# Designing a minibinder against a Clostridium DUF3168 protein

The target is a DUF3168 domain-containing protein from Clostridium, and the sequence used may be one domain of it. The site lies mostly on strands and their adjoining loops, with a small helical part.

Target sequence: MIPFLIELTKEFKKVCKESYLEINTSEKVIYPYLTFSYSSEILENKREGFYIEVDIFDSCGADTLKLEQLTEDIRQHFLKSSILTEKVLLQFKVGSRRMIPTTNKHIKRRWLQLYCKVDWRE

The starting binder, a 64-residue minibinder: MNFVDVSLKEFLRSVDFLGETQGFTKEEVEKLKREGKKAKKDKESRYYKLTMPDGSRVYFRFIQ

Co-folded model of the target and the binder:
């Protein structure tokens, strides 16, 4: 589990500096930021599939072009991406993408689903 | 581009692991090992690009 989360966090931070597991805990929220969460399924011995949900938040008015571009940059980053370390092999696929309404009209939110097949080397 | 820095032994072990997990045939594994050994001997470029069945790639860089 830990090697997966370490590598996943590193990959998110390559495309979005403000990347957080589950919730943004920073004292001062900097936009844009993303949060990610996961659920897993056991596929075989030493193999797991992870469903990853990504929420991307930006404080923008009607001009969402930068948020749309960031969401696409994240999607492209994980498209056919593989990471091999001493502990794991991660193979990413991208899934659905959505616009999600918010209660605060100044905050725009996008949602992206990823899948990661993990093969544990140990 | 992220390189996996490997000795020859580490490379061969990684190819065996990929063979077991990615569905390479025994012939394909042996081919990958031969290609990596050849790439290690090339003093101009000491890297090997391994393409997996799903089209994704792992880039190995051989360390001394």
């Amino acid at each position: 589990m830990i090697p997966f989360l370490i590598e996943l966090t590193k990959e998110f931070k390559k495309v979005c500096k403000e990347s957080y597991l589950e919730i943004n805990t920073s004292e001062k929220v900097i936009y844009p930021y993303l949060t990610f969460s996961y659920s897993s399924e056991i596929l075989e011995n030493k193999r797991e599939g992870f469903y990853i949900e990504v929420d991307i938040f930006d404080s923008c008015g009607a001009d969402t072009l930068k948020l749309e571009q960031l969401t696409e940059d994240i999607r492209q980053h994980f498209l056919k991406s593989s990471i091999l370390t001493e502990k794991v092999l991660l193979q990413f696929k991208v899934g659905s993408r959505r616009m999600i309404p918010t209660t605060n009209k100044h905050i725009k939110r996008r949602w992206l689903q990823l899948y990661c097949k993990v093969d544990w080397r140990e | 581009m992220n390189f996996v820095d490997v000795s020859l032994k580490e490379f061969l072990r990684s190819v065996d692991f990929l063979g077991e997990t990615q569905g390479f045939t025994k012939e394909e594994v042996e081919k990958l090992k031969r290609e990596g050994k050849k790439a290690k001997k090339d003093k101009e470029s000491r890297y090997y690009k391994l393409t997996m069945p799903d089209g994704s790639r792992v880039y190995f860089r051989f360390i001394q």

Every verdict on binding here, like every structure, is computed rather than measured. Each step makes one or two substitutions in the parent, the best binder so far, and only a variant that ranks above the parent replaces it.

## The binder's first helix and third strand

Is S56T, in the binder's third strand, likely to make it stickier toward the target? The starting design has no reliably modelled placement, so the partners of its S56 are unknown.

No, binding is likely unchanged, and the parent stays. Threonine keeps the hydroxyl and adds a methyl group, a modest change that leaves the placement unresolved.

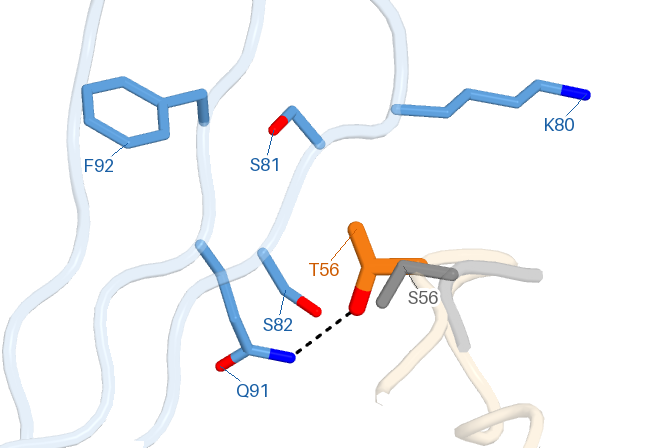
Binder S56T near target K80, S82 and Q91, with the old side chain gray, the new one orange and the target's residues blue. Each close-up shows one of several predicted models, with close polar atoms joined by dashes; a bond that most other predictions lack is treated as absent in the text.

Is the variant with T21D in the first helix and S56N in the third strand a stronger binder in the model? Neither original residue has contacts that can be trusted.

No, it is predicted to be weaker and is set aside. It adds a negative charge and trades a hydroxyl for an amide, but with neither complex settled, contacts cannot explain the decline.

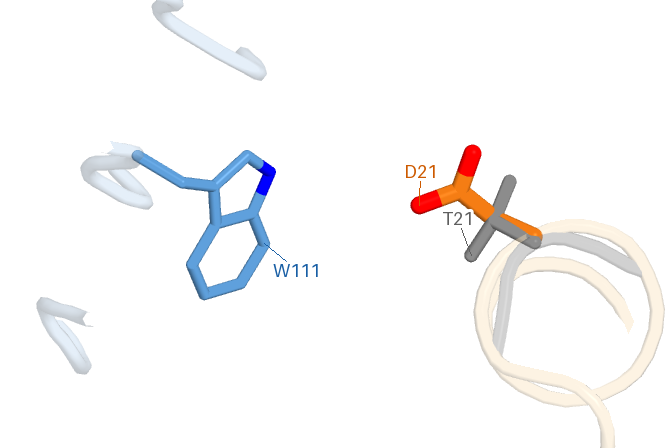
Binder T21D with target W111, the parent overlaid on the variant's pose.

Is predicted binding enhanced by F17P with Q22I? Both sit in the binder's first helix, with no dependable partners in the parent.

No, it is predicted to be diminished, and the starting design remains the parent. The placement is still uncertain. Proline tends to disrupt helices and isoleucine removes a polar amide, so either could be responsible.

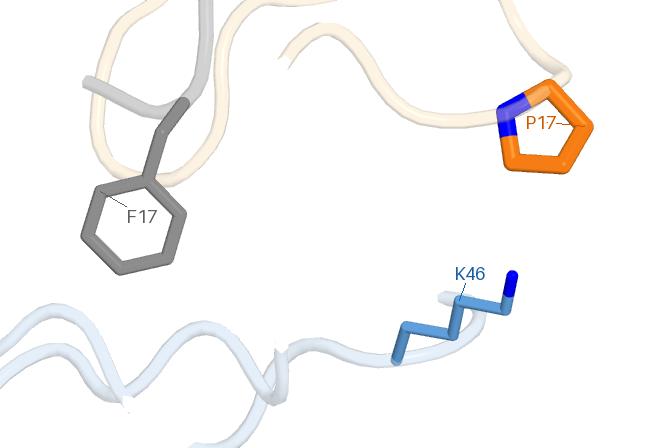
Binder F17P with target K46, the parent overlaid on the variant's pose.

How would you characterise the impact of T21R on the modelled bound state? Binder T21 is a short, polar helix residue with no assignable contacts.

The bound state is predicted to be stabilised, and T21R is carried forward. The binder now takes a well-defined position. Its R21 lies against target D119 and forms a salt bridge with it, hydrogen bonds to the backbone of target N45, and makes a backbone hydrogen bond with target R47. Arginine's reach and positive charge probably anchor the helix, outweighing the nearby like charge of that R47.

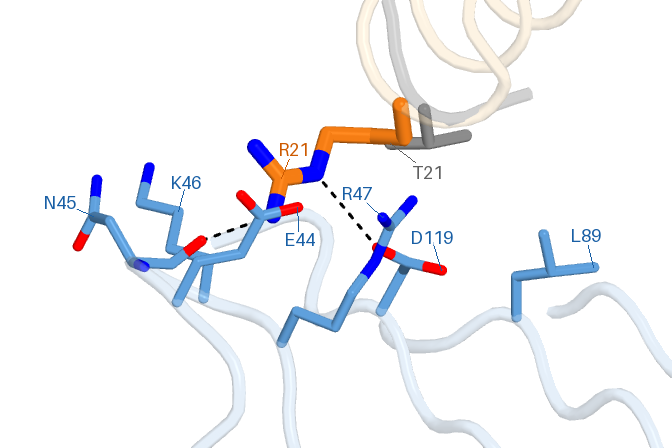
Binder T21R among target N45, K46, R47 and D119.

## The binder's strands and N-terminal end

Are S7T and S56N together likely to make the binder stickier? Binder S7 lies in a loop with no consistent partner, while its S56 hydrogen bonds to target S82 and Q91.

No, it is likely less sticky, and the parent is kept. The model no longer places the binder reliably. Asparagine may fit poorly where serine's short hydroxyl makes its bonds, although S7T could also contribute.

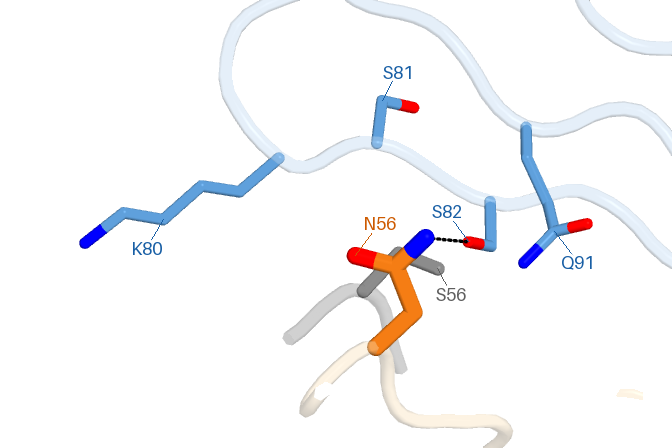
Binder S56N near target K80, S81, S82 and Q91.

Is the variant with V4T and S56N expected to be a stronger binder? Binder V4, in the first strand, rests against target L84, and binder S56 bonds to target S82 and Q91.

No, it is expected to be weaker and is dropped. Its position is again unclear. Threonine brings a hydroxyl to a hydrophobic contact, which may be costly. S56N also falls under suspicion by recurring in weaker variants, but none of them isolates it.

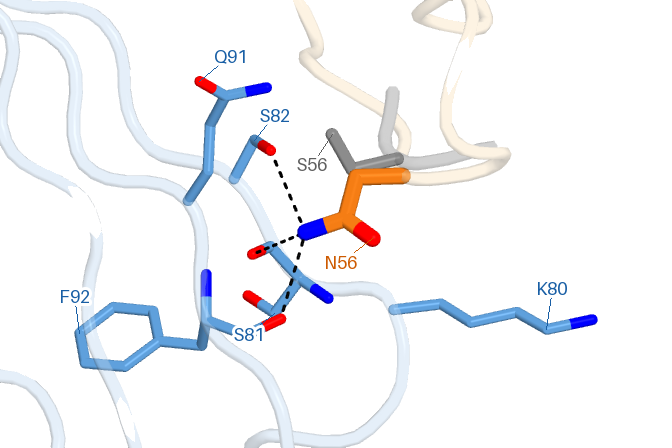
Binder S56N beside target S82, Q91 and F92.

Is computed binding enhanced by M52L with R57N? Binder M52, in the second strand, lies against target L89 and Q91, while its R57, in the third, only grazes target K80 and S82.

Yes, it is predicted to be enhanced, and both substitutions join the parent. Binder L52 keeps methionine's partners, and N57 just brushes target S82, so the contacts explain little. Leucine may fill the same space with less flexibility to lose, or removing a positive charge near target K80 may help.

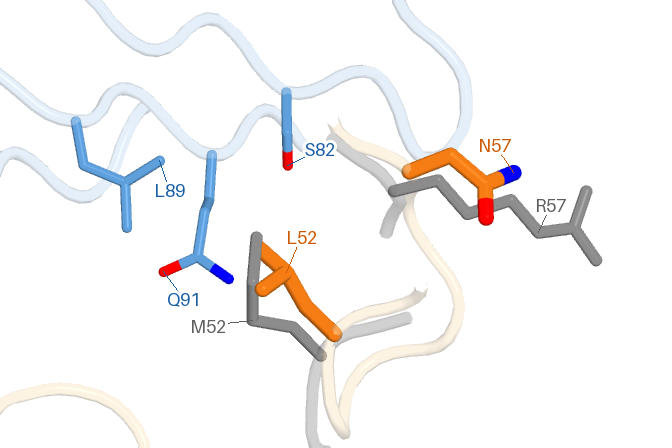
Binder M52L and R57N with target S82, L89 and Q91.

What do N2H and S56E do to the modelled bound state? Binder N2, in the N-terminal loop, hydrogen bonds to target E11 and K14. Binder S56 now touches target K80 and bonds to target S82.

The bound state is predicted to be greatly destabilised, and neither substitution is kept. No clear arrangement emerges. Histidine may miss asparagine's bonds, and glutamate may be too long for serine's place, even with a target lysine nearby.

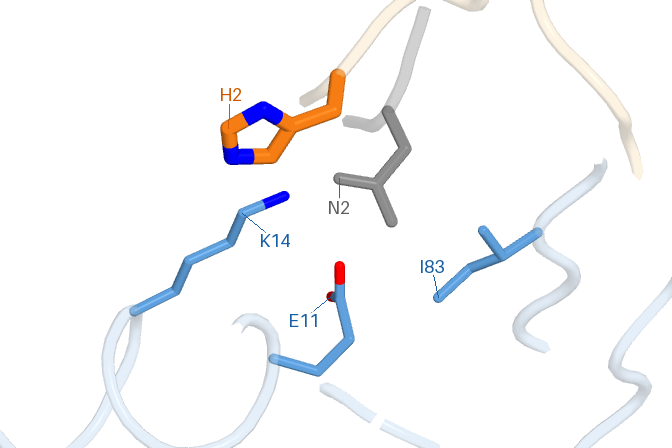
Binder N2H with target E11, K14 and I83, the variant overlaid on the parent's pose.

## Around target L84, L89 and their polar neighbours

Are F17W and Q22H likely to make the binder stickier? In the binder's first helix, F17 nestles among target L84, L89, D119, W120 and R121, and Q22 hydrogen bonds to target Q91.

No, it is likely far less sticky, so the parent stands. The variant has no trustworthy placement. The larger indole may crowd its surroundings, or histidine may fail to reproduce glutamine's bond, and this step cannot separate the two.

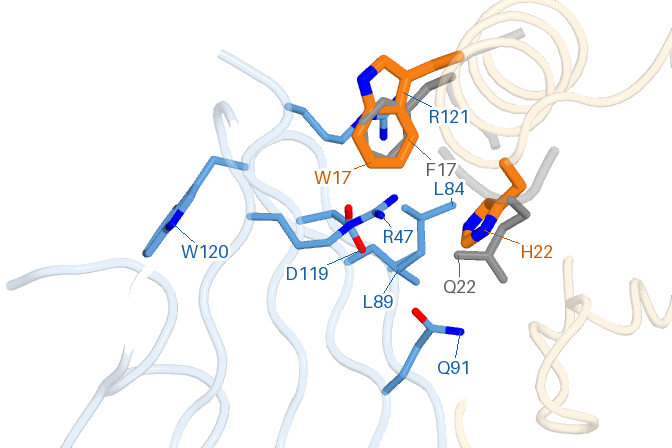
Binder F17W and Q22H with target L84, L89, Q91, D119, W120 and R121.

Is the V4E variant predicted to be a stronger binder? It replaces only the binder valine that rests on target L84.

No, it is predicted to be much weaker and is discarded. The defined binding position is lost. Burying a carboxylate against leucine means shedding water with no compensating charge, which suggests that this position needs a nonpolar side chain.

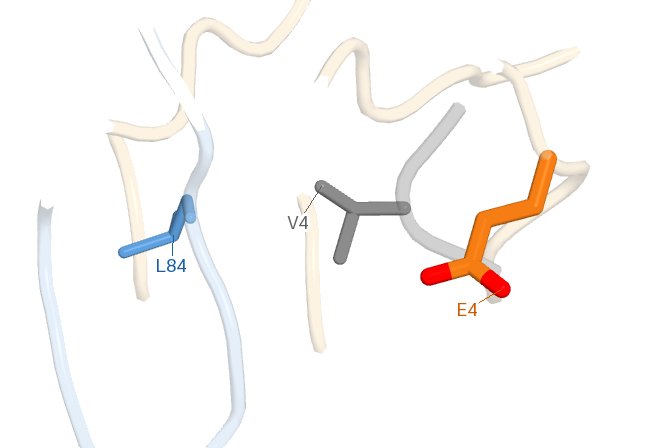
Binder V4E with target L84, the variant overlaid on the parent's pose.

Is modelled binding enhanced by N2S with R21D? Binder N2 bonds to target E11 and K14, while binder R21 pairs with target D119 and hydrogen bonds with target N45 and R47.

No, it is predicted to be sharply diminished, and the parent is retained. The model cannot settle on a complex. Aspartate probably turns attraction to target D119 into repulsion and is too short to reach the N45 backbone, though N2S may share the blame.

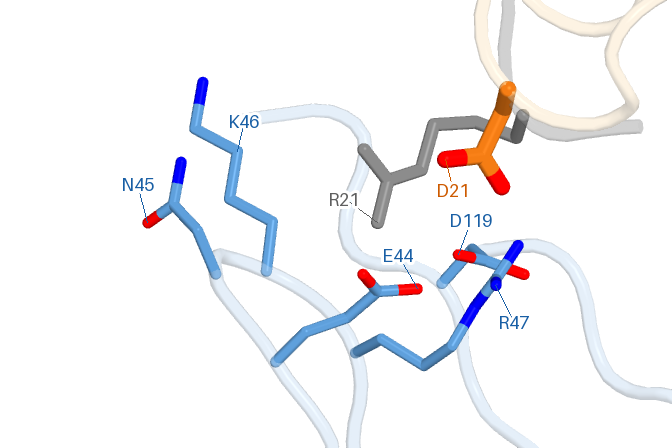
Binder R21D with target N45, R47 and D119, the variant overlaid on the parent's pose.

How would you characterise the impact of R13K on the computed bound state? Binder R13, in the first helix, sits close to the similarly charged target R121.

The bound state is predicted to be essentially unaltered, so R13 stays. Lysine makes only glancing contact with target R121. It keeps the positive charge, which may be why the exchange matters so little.

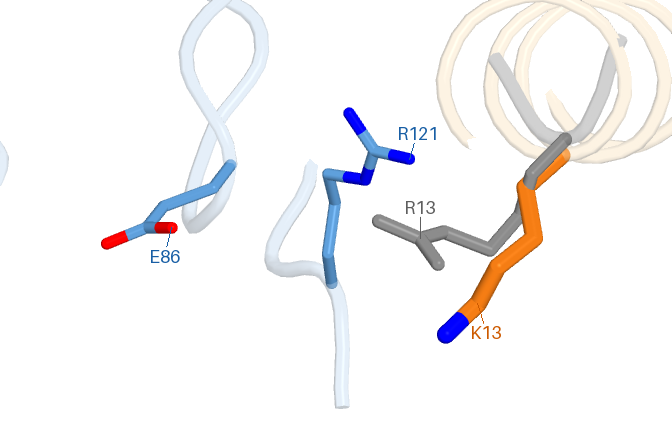
Binder R13K near target E86 and R121.

Is N2Y likely to make the binder stickier? This time the binder asparagine that bonds to target E11 and K14 is changed alone.

No, it is likely less sticky, and N2 is kept. Tyrosine gives up those bonds and leans on target I83, while binder E10 is no longer close to the like charge of target E86. The lost hydrogen bonds appear to be worth more than the new packing and any relief from repulsion.

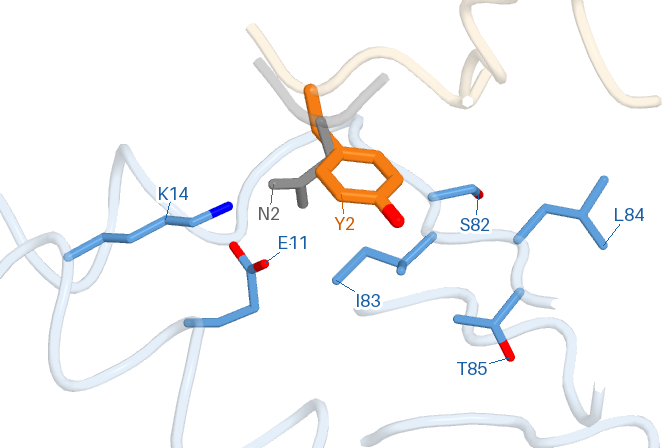
Binder N2Y with target E11, K14 and I83.

Is the variant with V4F and F17W a stronger binder in the model? Binder V4 touches target L84, and binder F17 touches target L84, L89, D119, W120 and R121.

Yes, it is predicted to be much stronger and becomes the parent. Binder F4 spreads across target L84, T85 and E86, while W17 lies against target L89, D119 and R121. Binder V58 gains contact with target S82. Binder L18 loses its packing with target L89, binder R21 keeps its salt bridge to target D119 but no longer packs there, and binder E10 is no longer near target E86.

The larger rings plausibly cover this surface better together, but neither can be credited alone. Tryptophan is evidently acceptable here, so the earlier decline with F17W may reflect Q22H or the absence of F4.

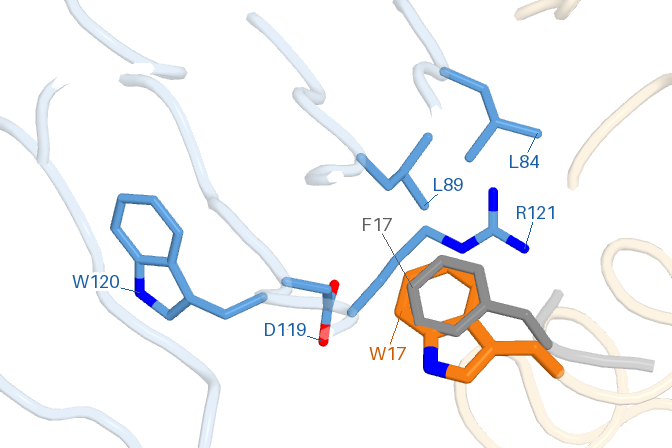
Binder F17W with target L84, L89, D119, W120 and R121.

## Facing target L89, Q91 and R121

Is predicted binding enhanced by W17A? The binder's indole lies across target L89, D119 and R121.

No, it is predicted to be greatly diminished, and W17 stays. The binder loses its defined position. Alanine's methyl group presumably leaves a gap where a broad ring covers the leucine and its charged neighbours.

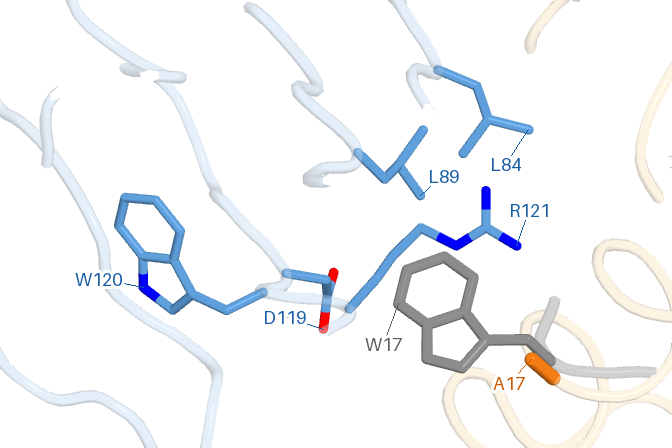
Binder W17A with target L89, D119 and R121, the variant overlaid on the parent's pose.

How do S14E and L52Q affect the modelled bound state? Binder S14, in the first helix, hydrogen bonds to target R121, and binder L52 sits against target L89 and Q91.

The bound state is predicted to be strongly destabilised, and the pair is dropped. No reliable complex is left to inspect. Glutamine may spoil a hydrophobic contact, and glutamate, although opposite in charge to arginine, may not fit where serine does.

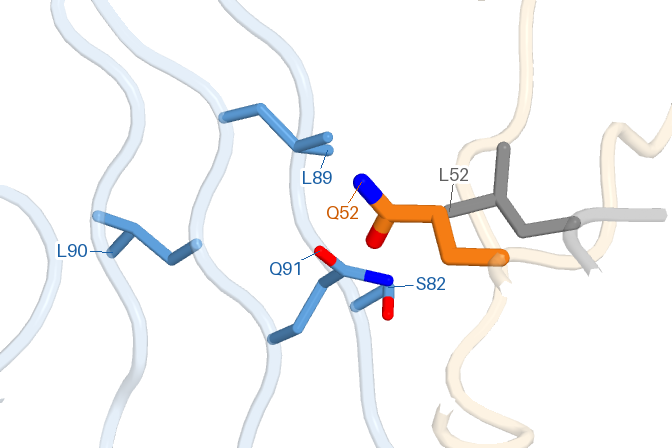
Binder L52Q with target S82, L89 and Q91, the variant overlaid on the parent's pose.

Is Q22Y likely to make the binder stickier? Binder Q22 reaches from the helix to hydrogen bond with target Q91.

No, it is likely much less sticky, and Q22 remains. Yet tyrosine still bonds to target Q91 and adds contact with target L89, while binder N2 picks up target I83. Against that, binder V58 leaves target S82, and binder E10 again approaches the like charge of target E86. The bulky ring may nudge the whole binder, but the contacts do not fully explain so large a decline.

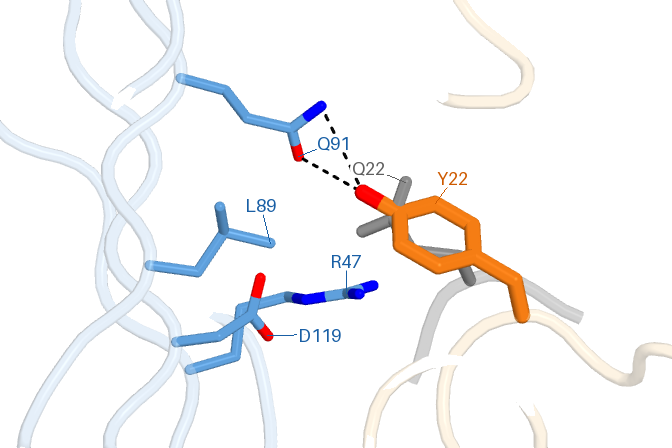
Binder Q22Y with target R47, L89, Q91 and D119.

Is the variant with W17Q and S56D expected to be a stronger binder? Binder W17 covers target L89, D119 and R121, and binder S56 bonds to target S82.

No, it is expected to be far weaker, and the parent holds. The variant cannot be placed with confidence. Losing the aromatic surface probably hurts, as with W17A, and a charge in place of serine may add to the cost.

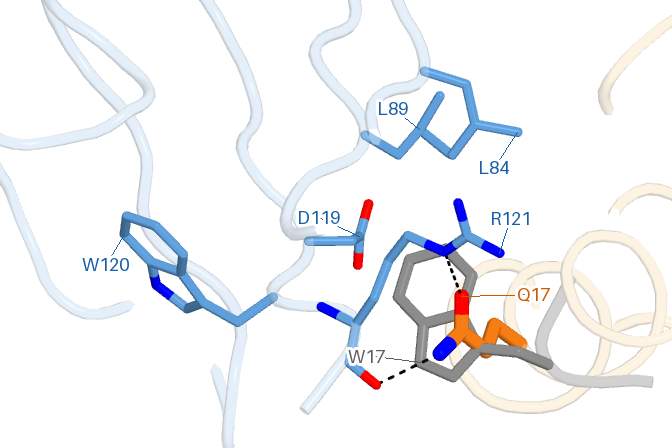
Binder W17Q with target L89, D119 and R121, the variant overlaid on the parent's pose.

## The interface as a whole

The best design carries V4F, F17W, T21R, M52L and R57N. It ranks far above the start in predicted binding, and its interface is modelled with confidence.

Its sequence: MNFFDVSLKEFLRSVDWLGERQGFTKEEVEKLKREGKKAKKDKESRYYKLTLPDGSNVYFRFIQ

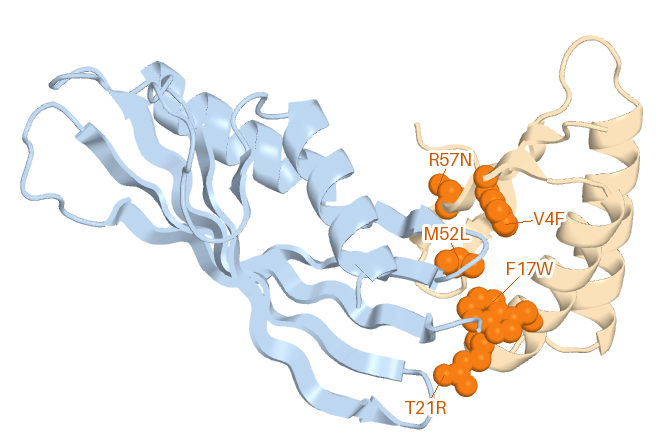
The whole final complex, with the target pale blue, the binder pale orange and the side chains that differ from the start as orange spheres.

What does this target want from a binder?

The predictions favor hydrophobic cover over target L84 and L89. Binder F4, V58 and F60 meet the former, and W17 and L52 the latter, with a nonpolar side chain preferred at position 4 and a large aromatic one at 17. Beside this patch they favor arginine at binder position 21, long and positive enough to engage both target D119 and the N45 backbone.

Around these, they favor keeping the binder's neutral hydrogen-bonding residues: N2 for target E11, Q22 for target Q91 and, less certainly, S14 for target R121 and S56 for target S82. Binder D54 also bonds to target Q91 but, like V58 and F60, is untested.

Single substitutions argue against an acid at binder position 4, a tiny side chain at 17, and tyrosine at 2 or 22. Paired substitutions suggest, more tentatively, avoiding an acid at 21, proline or glutamine at 17, a polar residue at 52, and asparagine or an acid at 56.